Designing a binder for a von Hippel-Lindau beta domain protein, one swap at a time

The target is the von Hippel-Lindau disease tumour suppressor beta domain-containing protein from Alcaligenaceae.

Target sequence: MKRSLPVLPCEHEASLASIESHTPTEVTFLNDSDERVTVYWLGFDGNRVKYMDLAAGGSYRQQTYLSHPWVVAGANDRCLGLYLPRATRGVAVVGSPATR

Starting binder: QKKYSKKEVERFYKSAYIHLKVFLEEEEVDEEESKKEIEELLKEIEKAKKNPSSKNIKKIQKKIEKIKKDFVEELKKKKEKKNPKSPFFLLLLQ

A model of the two together, with the target as the first chain:
């Protein structure tokens, strides 16, 4: 298996926030769904900060830090997944067919 | 002089626990001393949740940062052996 980031359940969003970090890393977002999604950084207060939209099939390399969670949302800003960056480069794959 | 509501303090401890648990499990921390340090901090967090205090938030944040930073630095210092699972991982850490 490639270095996919684990997908955390969306119920954890209410409990997560960024923690200050000076250790840089990178997350590649891959929208493997058939709909447009929105990528949010989950700030230090736990609020979503919009970074971009990704078209179906789109991808983007995002510079970030360890301990900075990211939320990917679909229609109506519904959380599709939570991602925590790793020490190594990882891929946040969005659009698990099992849950659609 | 940051003022934390009770809900913000509770959220912090839940967040810190999740961050450490995921780190321990997903980064494949295999050094026993590193595992012990993380497990001791998880116990500290669980104990602090019983009497949550904003005084300990910055201390715990700094401990988490140090643990993760030290792990990354340790990976950089390892001499390359022909058995790292990903040579790309070494390049990424430069």
């Amino acid at each position: 298996m490639k270095r996919s980031l684990p997908v955390l359940p969306c119920e954890h969003e209410a409990s997560l926030a960024s923690i200050e970090s000076h250790t840089p890393t990178e997350v590649t977002f891959l929208n493997d769904s058939d709909e447009r999604v929105t990528v949010y950084w989950l700030g230090f207060d736990g609020n979503r900060v919009k970074y971009m939209d990704l078209a179906a099939g789109g991808s983007y390399r995002q510079q970030t830090y360890l301990s900075h969670p990211w939320v990917v949302a679909g229609a109506n800003d519904r959380c599709l997944g939570l991602y925590l960056p790793r020490a190594t480069r990882g891929v946040a794959v969005v659009g698990s067919p099992a849950t659609r | 002089q940051k003022k934390y509501s009770k809900k913000e303090v509770e959220r912090f401890y839940k967040s810190a626990y999740i961050h450490l648990k995921v780190f321990l499990e997903e980064e494949e921390v295999d050094e026993e001393e590193s595992k012990k340090e993380i497990e001791e901090l998880l116990k500290e967090i669980e104990k602090a949740k019983k009497n949550p205090s904003s005084k300990n938030i910055k201390k715990i944040q700094k401990k988490i940062e140090k643990i993760k930073k030290d792990f990354v630095e340790e990976l950089k210092k390892k001499k390359e052996k022909k058995n790292p699972k990903s040579p790309f991982f070494l390049l990424l850490l430069q």

The structures here are computed models, and each effect was judged by comparing how a structure prediction model scored the interfaces, not by an experiment.

The first step made the swap E27→F on the starting binder, which was the first incumbent, meaning the best design so far. It was predicted to weaken binding, so the incumbent stayed as it was. E27 sits in a loop of the binder, where it touched the target's R86 and A87 and hydrogen-bonded to the backbone of A87. F27 kept only the contact with R86. A likely reason is that an oily ring is a poor replacement for an acid beside a positively charged arginine.

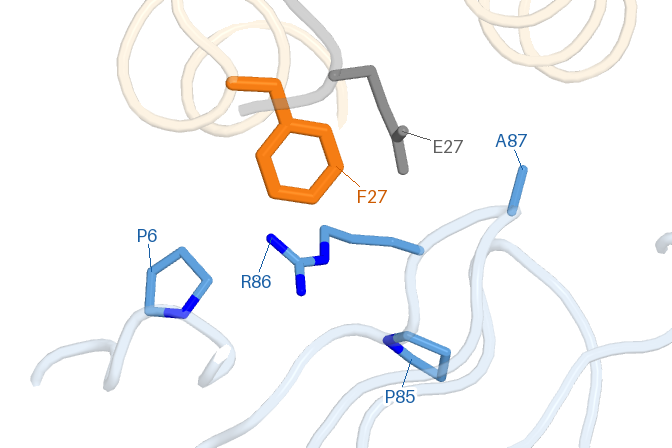
Close-up of E27→F, with the old side chain in gray, the new one in orange and the target's P6, P85, R86 and A87 in blue. These views use one predicted model apiece and draw its polar contacts as dashes; the text goes by what most predictions agree on, which may be fewer bonds.

The next step paired E27→Q with L75→E, on helix 3 of the binder. The pair came out behind in the prediction, and neither swap was kept. Q27 still touched the target's R86 but lost A87, including the hydrogen bond to its backbone. L75 had only grazed A87, and E75 made no lasting contact at all. Losing the negative charge next to R86 may have hurt, but the two swaps were not tested apart.

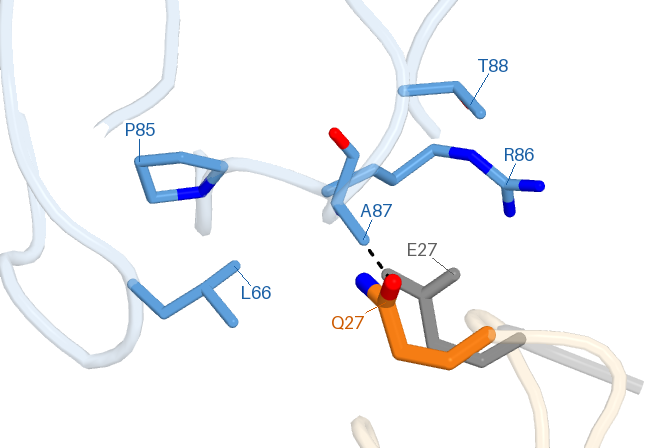
Close-up of E27→Q, with the target's L66, P85, R86, A87 and T88.

V72→I and L93→F were then tried together, on helices 3 and 4 of the binder. The pair was predicted to be harmless, with no real change, and the incumbent stayed in place. V72 had rested against the target's T23, while I72 only brushed T23 and A87. Residue 93 had no steady contact before or after. Valine and isoleucine are both oily and close in size, which probably explains why so little changed.

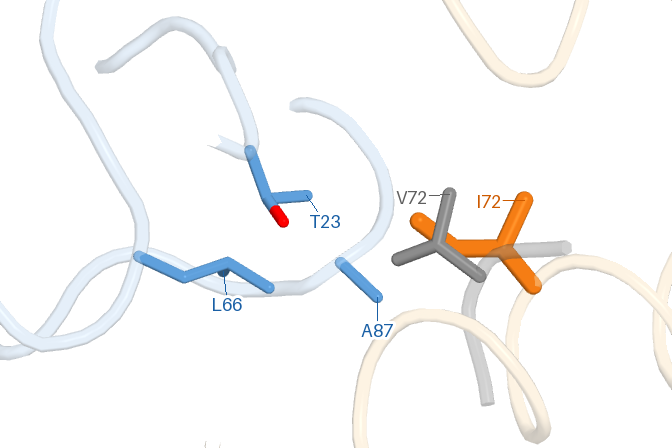
Close-up of V72→I, with the target's T23, L66 and A87.

The next step swapped a single residue on helix 3, E65→L. This was predicted to impair binding, and E65 was retained. The glutamate had hydrogen-bonded to the target's S21 and to the backbone of H22. L65 touched H22 but formed no hydrogen bonds. The inference is simple: leucine's side chain cannot hydrogen-bond, and this polar patch of the target had been met by one that could.

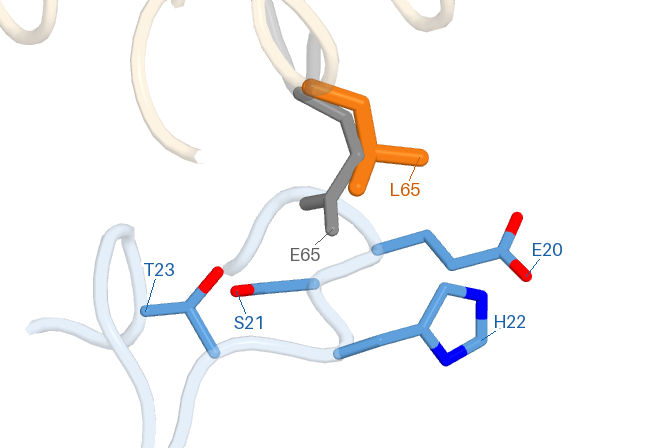
Close-up of E65→L, with the target's E20, S21, H22 and T23.

K14→H, on helix 1, and V72→M, on helix 3, came next as a pair. Together they were predicted to be harmful, and both were dropped. The contacts don't explain why. H14 still met the target's S15, as K14 had, and M72 touched A87 as well as T23. The binder's E27 even gained a salt bridge with the target's R86. Nor can the pair show which swap did the damage.

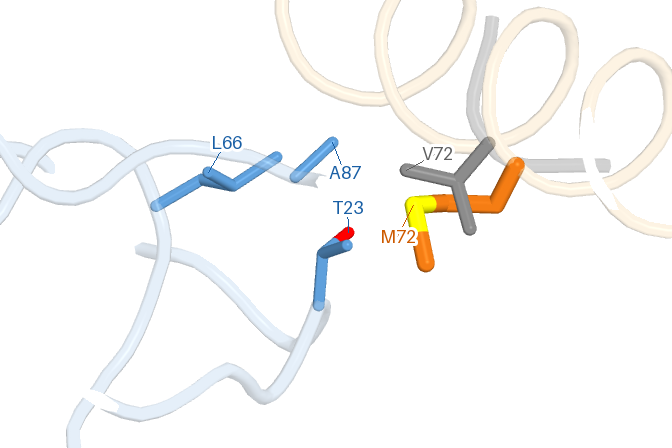
Close-up of V72→M, with the target's T23, L66 and A87.

The following step was K68→I, again on helix 3. It made no real difference in the prediction, so K68 remained in the incumbent. The lysine had lain against the target's L66 and hydrogen-bonded to S67. I68 gave up that hydrogen bond but touched T23 as well as L66, while the neighboring V72 lost its own contact with T23. An oily contact gained for a polar one lost may have roughly evened out.

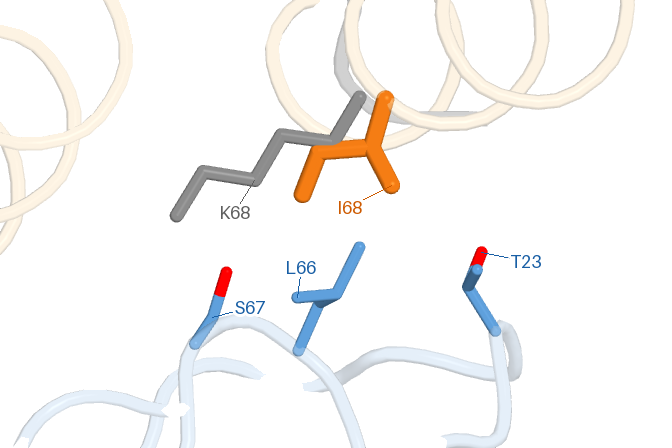
Close-up of K68→I, with the target's T23, L66 and S67.

Attention moved to helix 4 of the binder with F88→E. The swap was predicted to be harmless, neither better nor worse, and the incumbent kept F88. The phenylalanine had only grazed the target's R89, and E88 made no steady contact. With so little touching the target here, even a change from an oily ring to an acid had little to disturb.

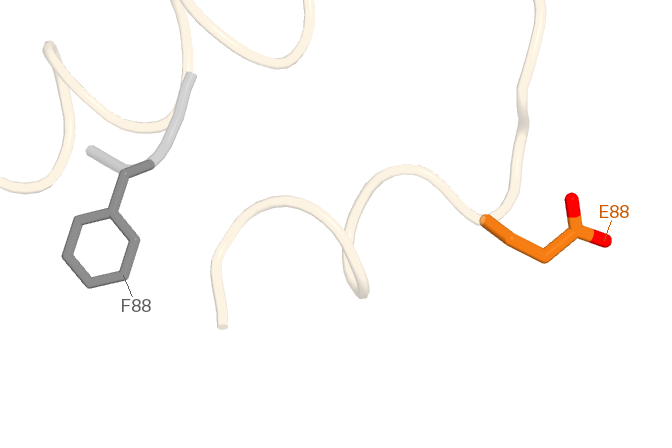
Close-up of F88→E, with the old binder laid onto the new pose and no target residue close enough to be drawn.

K68→I then returned, this time alongside F88→L. The pair left predicted binding about level with the incumbent, which was not replaced. I68 again touched the target's T23 and L66 without the hydrogen bond to S67, and L88 had no steady contact. Elsewhere, the binder's H19 picked up the target's L84 while E27 lost its packing against A87. These small exchanges fit a flat result.

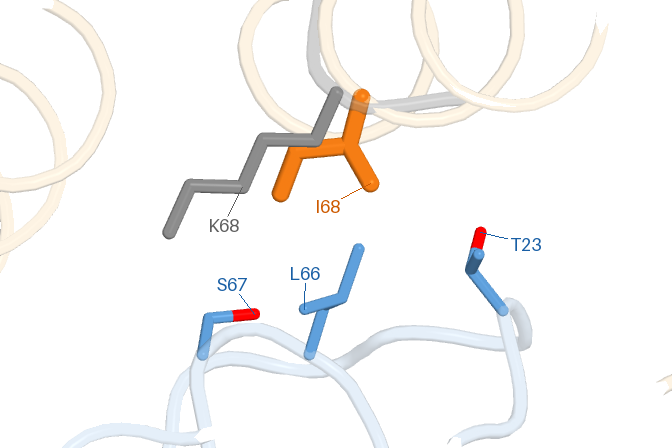
Close-up of K68→I in the pair with F88→L, with the target's T23, L66 and S67.

Two swaps on helix 1 followed, K14→L and I18→K. Together they were predicted to weaken binding, and the incumbent again stood. L14 kept the contact with the target's S15, and K18 still touched H12 and L16, as I18 had. What changed was the chemistry: a charged side chain now lay against the oily L16, which is a plausible cost. The pair alone cannot prove that K18 was to blame.

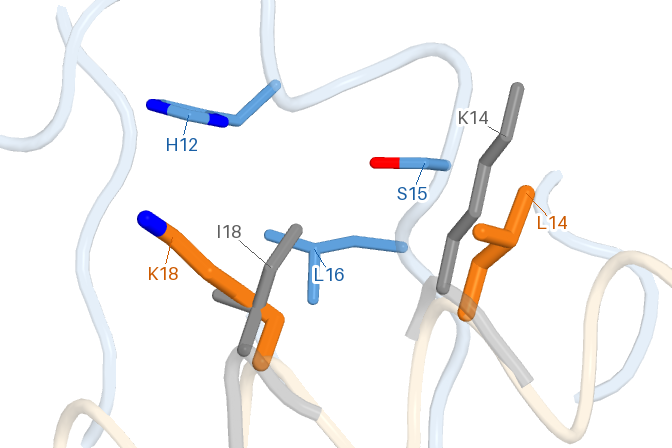
Close-up of K14→L and I18→K, with the target's H12, S15 and L16.

The next step made F88→V and L92→I, both on helix 4. The prediction showed no meaningful change, and neither swap was carried forward. V88 lost the faint touch on the target's R89, and I92 lost the contact that L92 had made with T88. That the pair could shed both without a penalty suggests that this end of the binder adds little to the interface.

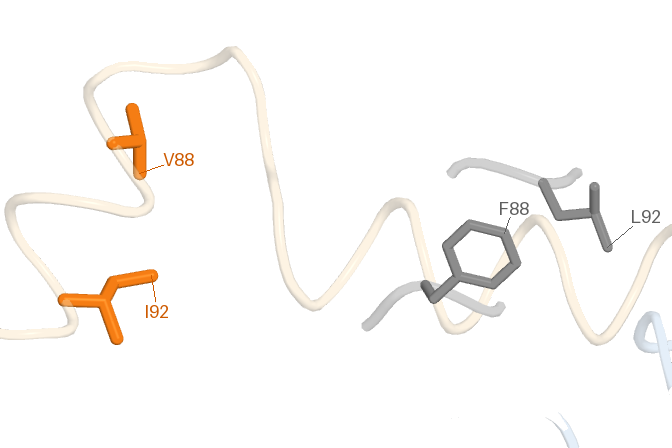
Close-up of F88→V and L92→I, with the old binder laid onto the new pose and no target residue close enough to be drawn.

The loop was revisited with E27→K. This was predicted to be harmless, and E27 stayed. The lysine left the target's R86 and A87 entirely and only skimmed R3. Lysine and arginine are both positively charged, so repulsion may have kept K27 away from R86. Elsewhere, the binder's E65 gained a hydrogen bond to T23 and H19 reached L84, which might have offset the loss.

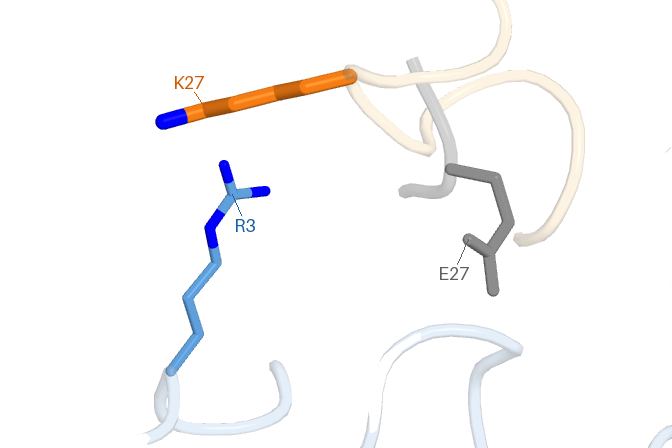
Close-up of E27→K, with the old binder laid onto the new pose and the target's R3.

K14→L was tried again, now with F89→T on helix 4. The pair was predicted to leave binding unchanged, and the incumbent held. L14 touched the target's S15 just as K14 had, and residue 89 had no steady contact in either form. Leucine at position 14 therefore seems tolerable, which shifts suspicion for the earlier loss with I18→K toward K18, though it does not settle the matter.

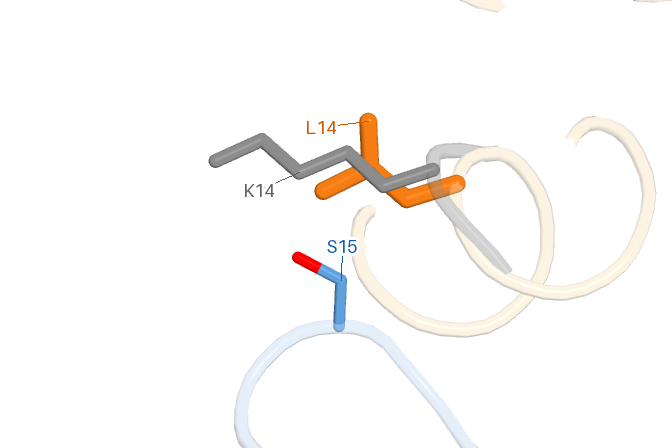
Close-up of K14→L, with the target's S15.

V72→K, on helix 3, was then combined with K85→Y, in a loop of the binder. The pair was predicted to improve binding, and both swaps went into a new incumbent. V72 had only rested against the target's T23. K72 hydrogen-bonded to the backbone of P24 and touched A87, and the binder's E65 gained a hydrogen bond to T23. Residue 85 had no steady contact before or after. The new polar contact at K72 is a reasonable explanation, but Y85 was never tested alone.

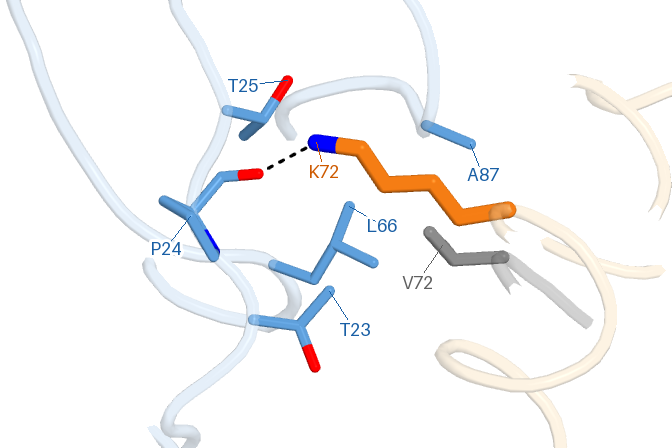
Close-up of V72→K, with the target's T23, P24, T25, L66 and A87.

On that new incumbent, the next step was K68→F. It came out ahead in the prediction and was kept, joining K72 and Y85. F68 gave up the lysine's hydrogen bond to the target's S67 but lay against T23, L66 and S67 together. Nearby, the binder's H19 gained a hydrogen bond to the backbone of S67, and K72 now touched T23. A broad aromatic ring probably covers this patch better than a slim lysine chain.

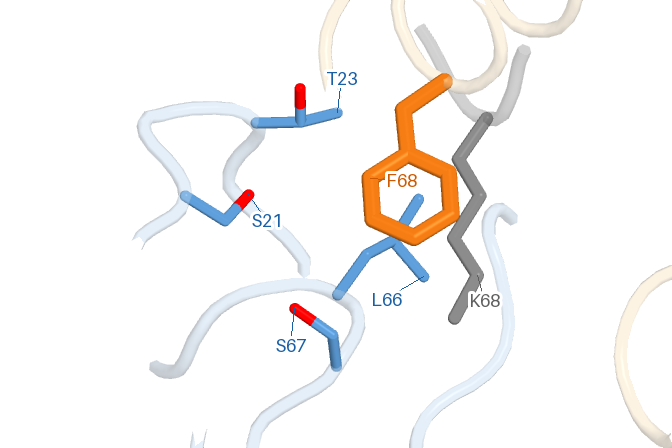
Close-up of K68→F, with the target's S21, T23, L66 and S67.

F68→Y came next, at the same position. It was predicted to be harmless but no improvement, so F68 stayed. The tyrosine held the same contacts with the target's T23, L66 and S67 and added a hydrogen bond to S67. Keeping the aromatic ring probably kept most of the benefit, while the extra hydrogen bond brought no visible gain.

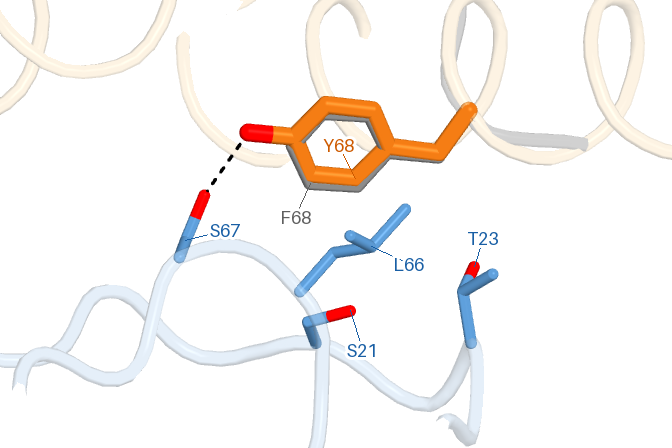
Close-up of F68→Y, with the target's S21, T23, L66 and S67.

The last step paired F23→Y, on helix 1, with K76→V, on helix 3. The pair was predicted to be harmful and was rejected. Y23 grazed the target's L66 just as F23 had, and residue 76 had no steady contact in either form. The binder's E65 did lose its hydrogen bond to S21, which may be part of the cost, but neither swap can be singled out.

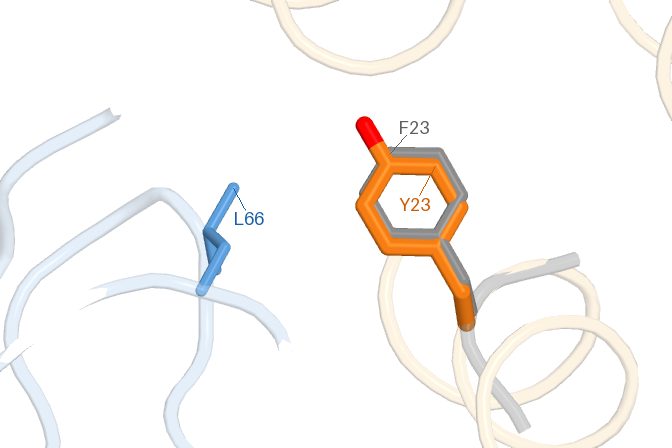
Close-up of F23→Y, with the target's L66.

The overall best was therefore the starting binder with V72→K, K85→Y and K68→F. It was predicted to bind far better than the start, with a confidently modelled interface.

Final binder: QKKYSKKEVERFYKSAYIHLKVFLEEEEVDEEESKKEIEELLKEIEKAKKNPSSKNIKKIQKKIEKIFKDFKEELKKKKEKKNPYSPFFLLLLQ

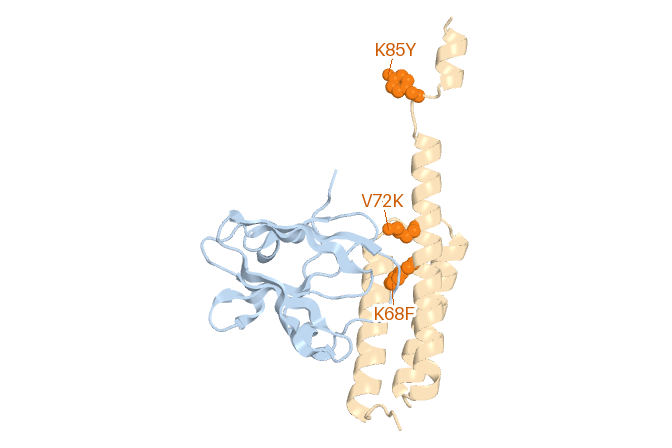
The whole final complex, with the target in pale blue, the binder in pale orange and the side chains that differ from the start as orange spheres.

The predictions favor a binder that meets this target with two helices, 1 and 3. On helix 3, position 65 wants an acid that can hydrogen-bond around the target's S21, H22 and T23; leucine there was costly. Position 68 favors an aromatic ring over T23, L66 and S67. Phenylalanine helped and tyrosine matched it, while isoleucine, tried on the earlier incumbent, changed nothing. Position 72 seems to suit a lysine that can reach the backbone of P24, though that gain came together with Y85.

On helix 1, position 18 is probably best left oily against L16, and position 14 tolerates leucine. R11 and H19 were never varied, but their side chains hydrogen-bond to the target's backbone in the final model, so they are sensible to keep. In the loop, glutamate at position 27 suits R86. Phenylalanine did worse there, as did glutamine when paired with E75, yet lysine was tolerated, so the acid is helpful rather than proven essential. Helix 4 looks forgiving, with varied swaps at position 88 making no difference. The main things to avoid are oily side chains where the target offers hydrogen bonds, and probably charged ones against its oily L16.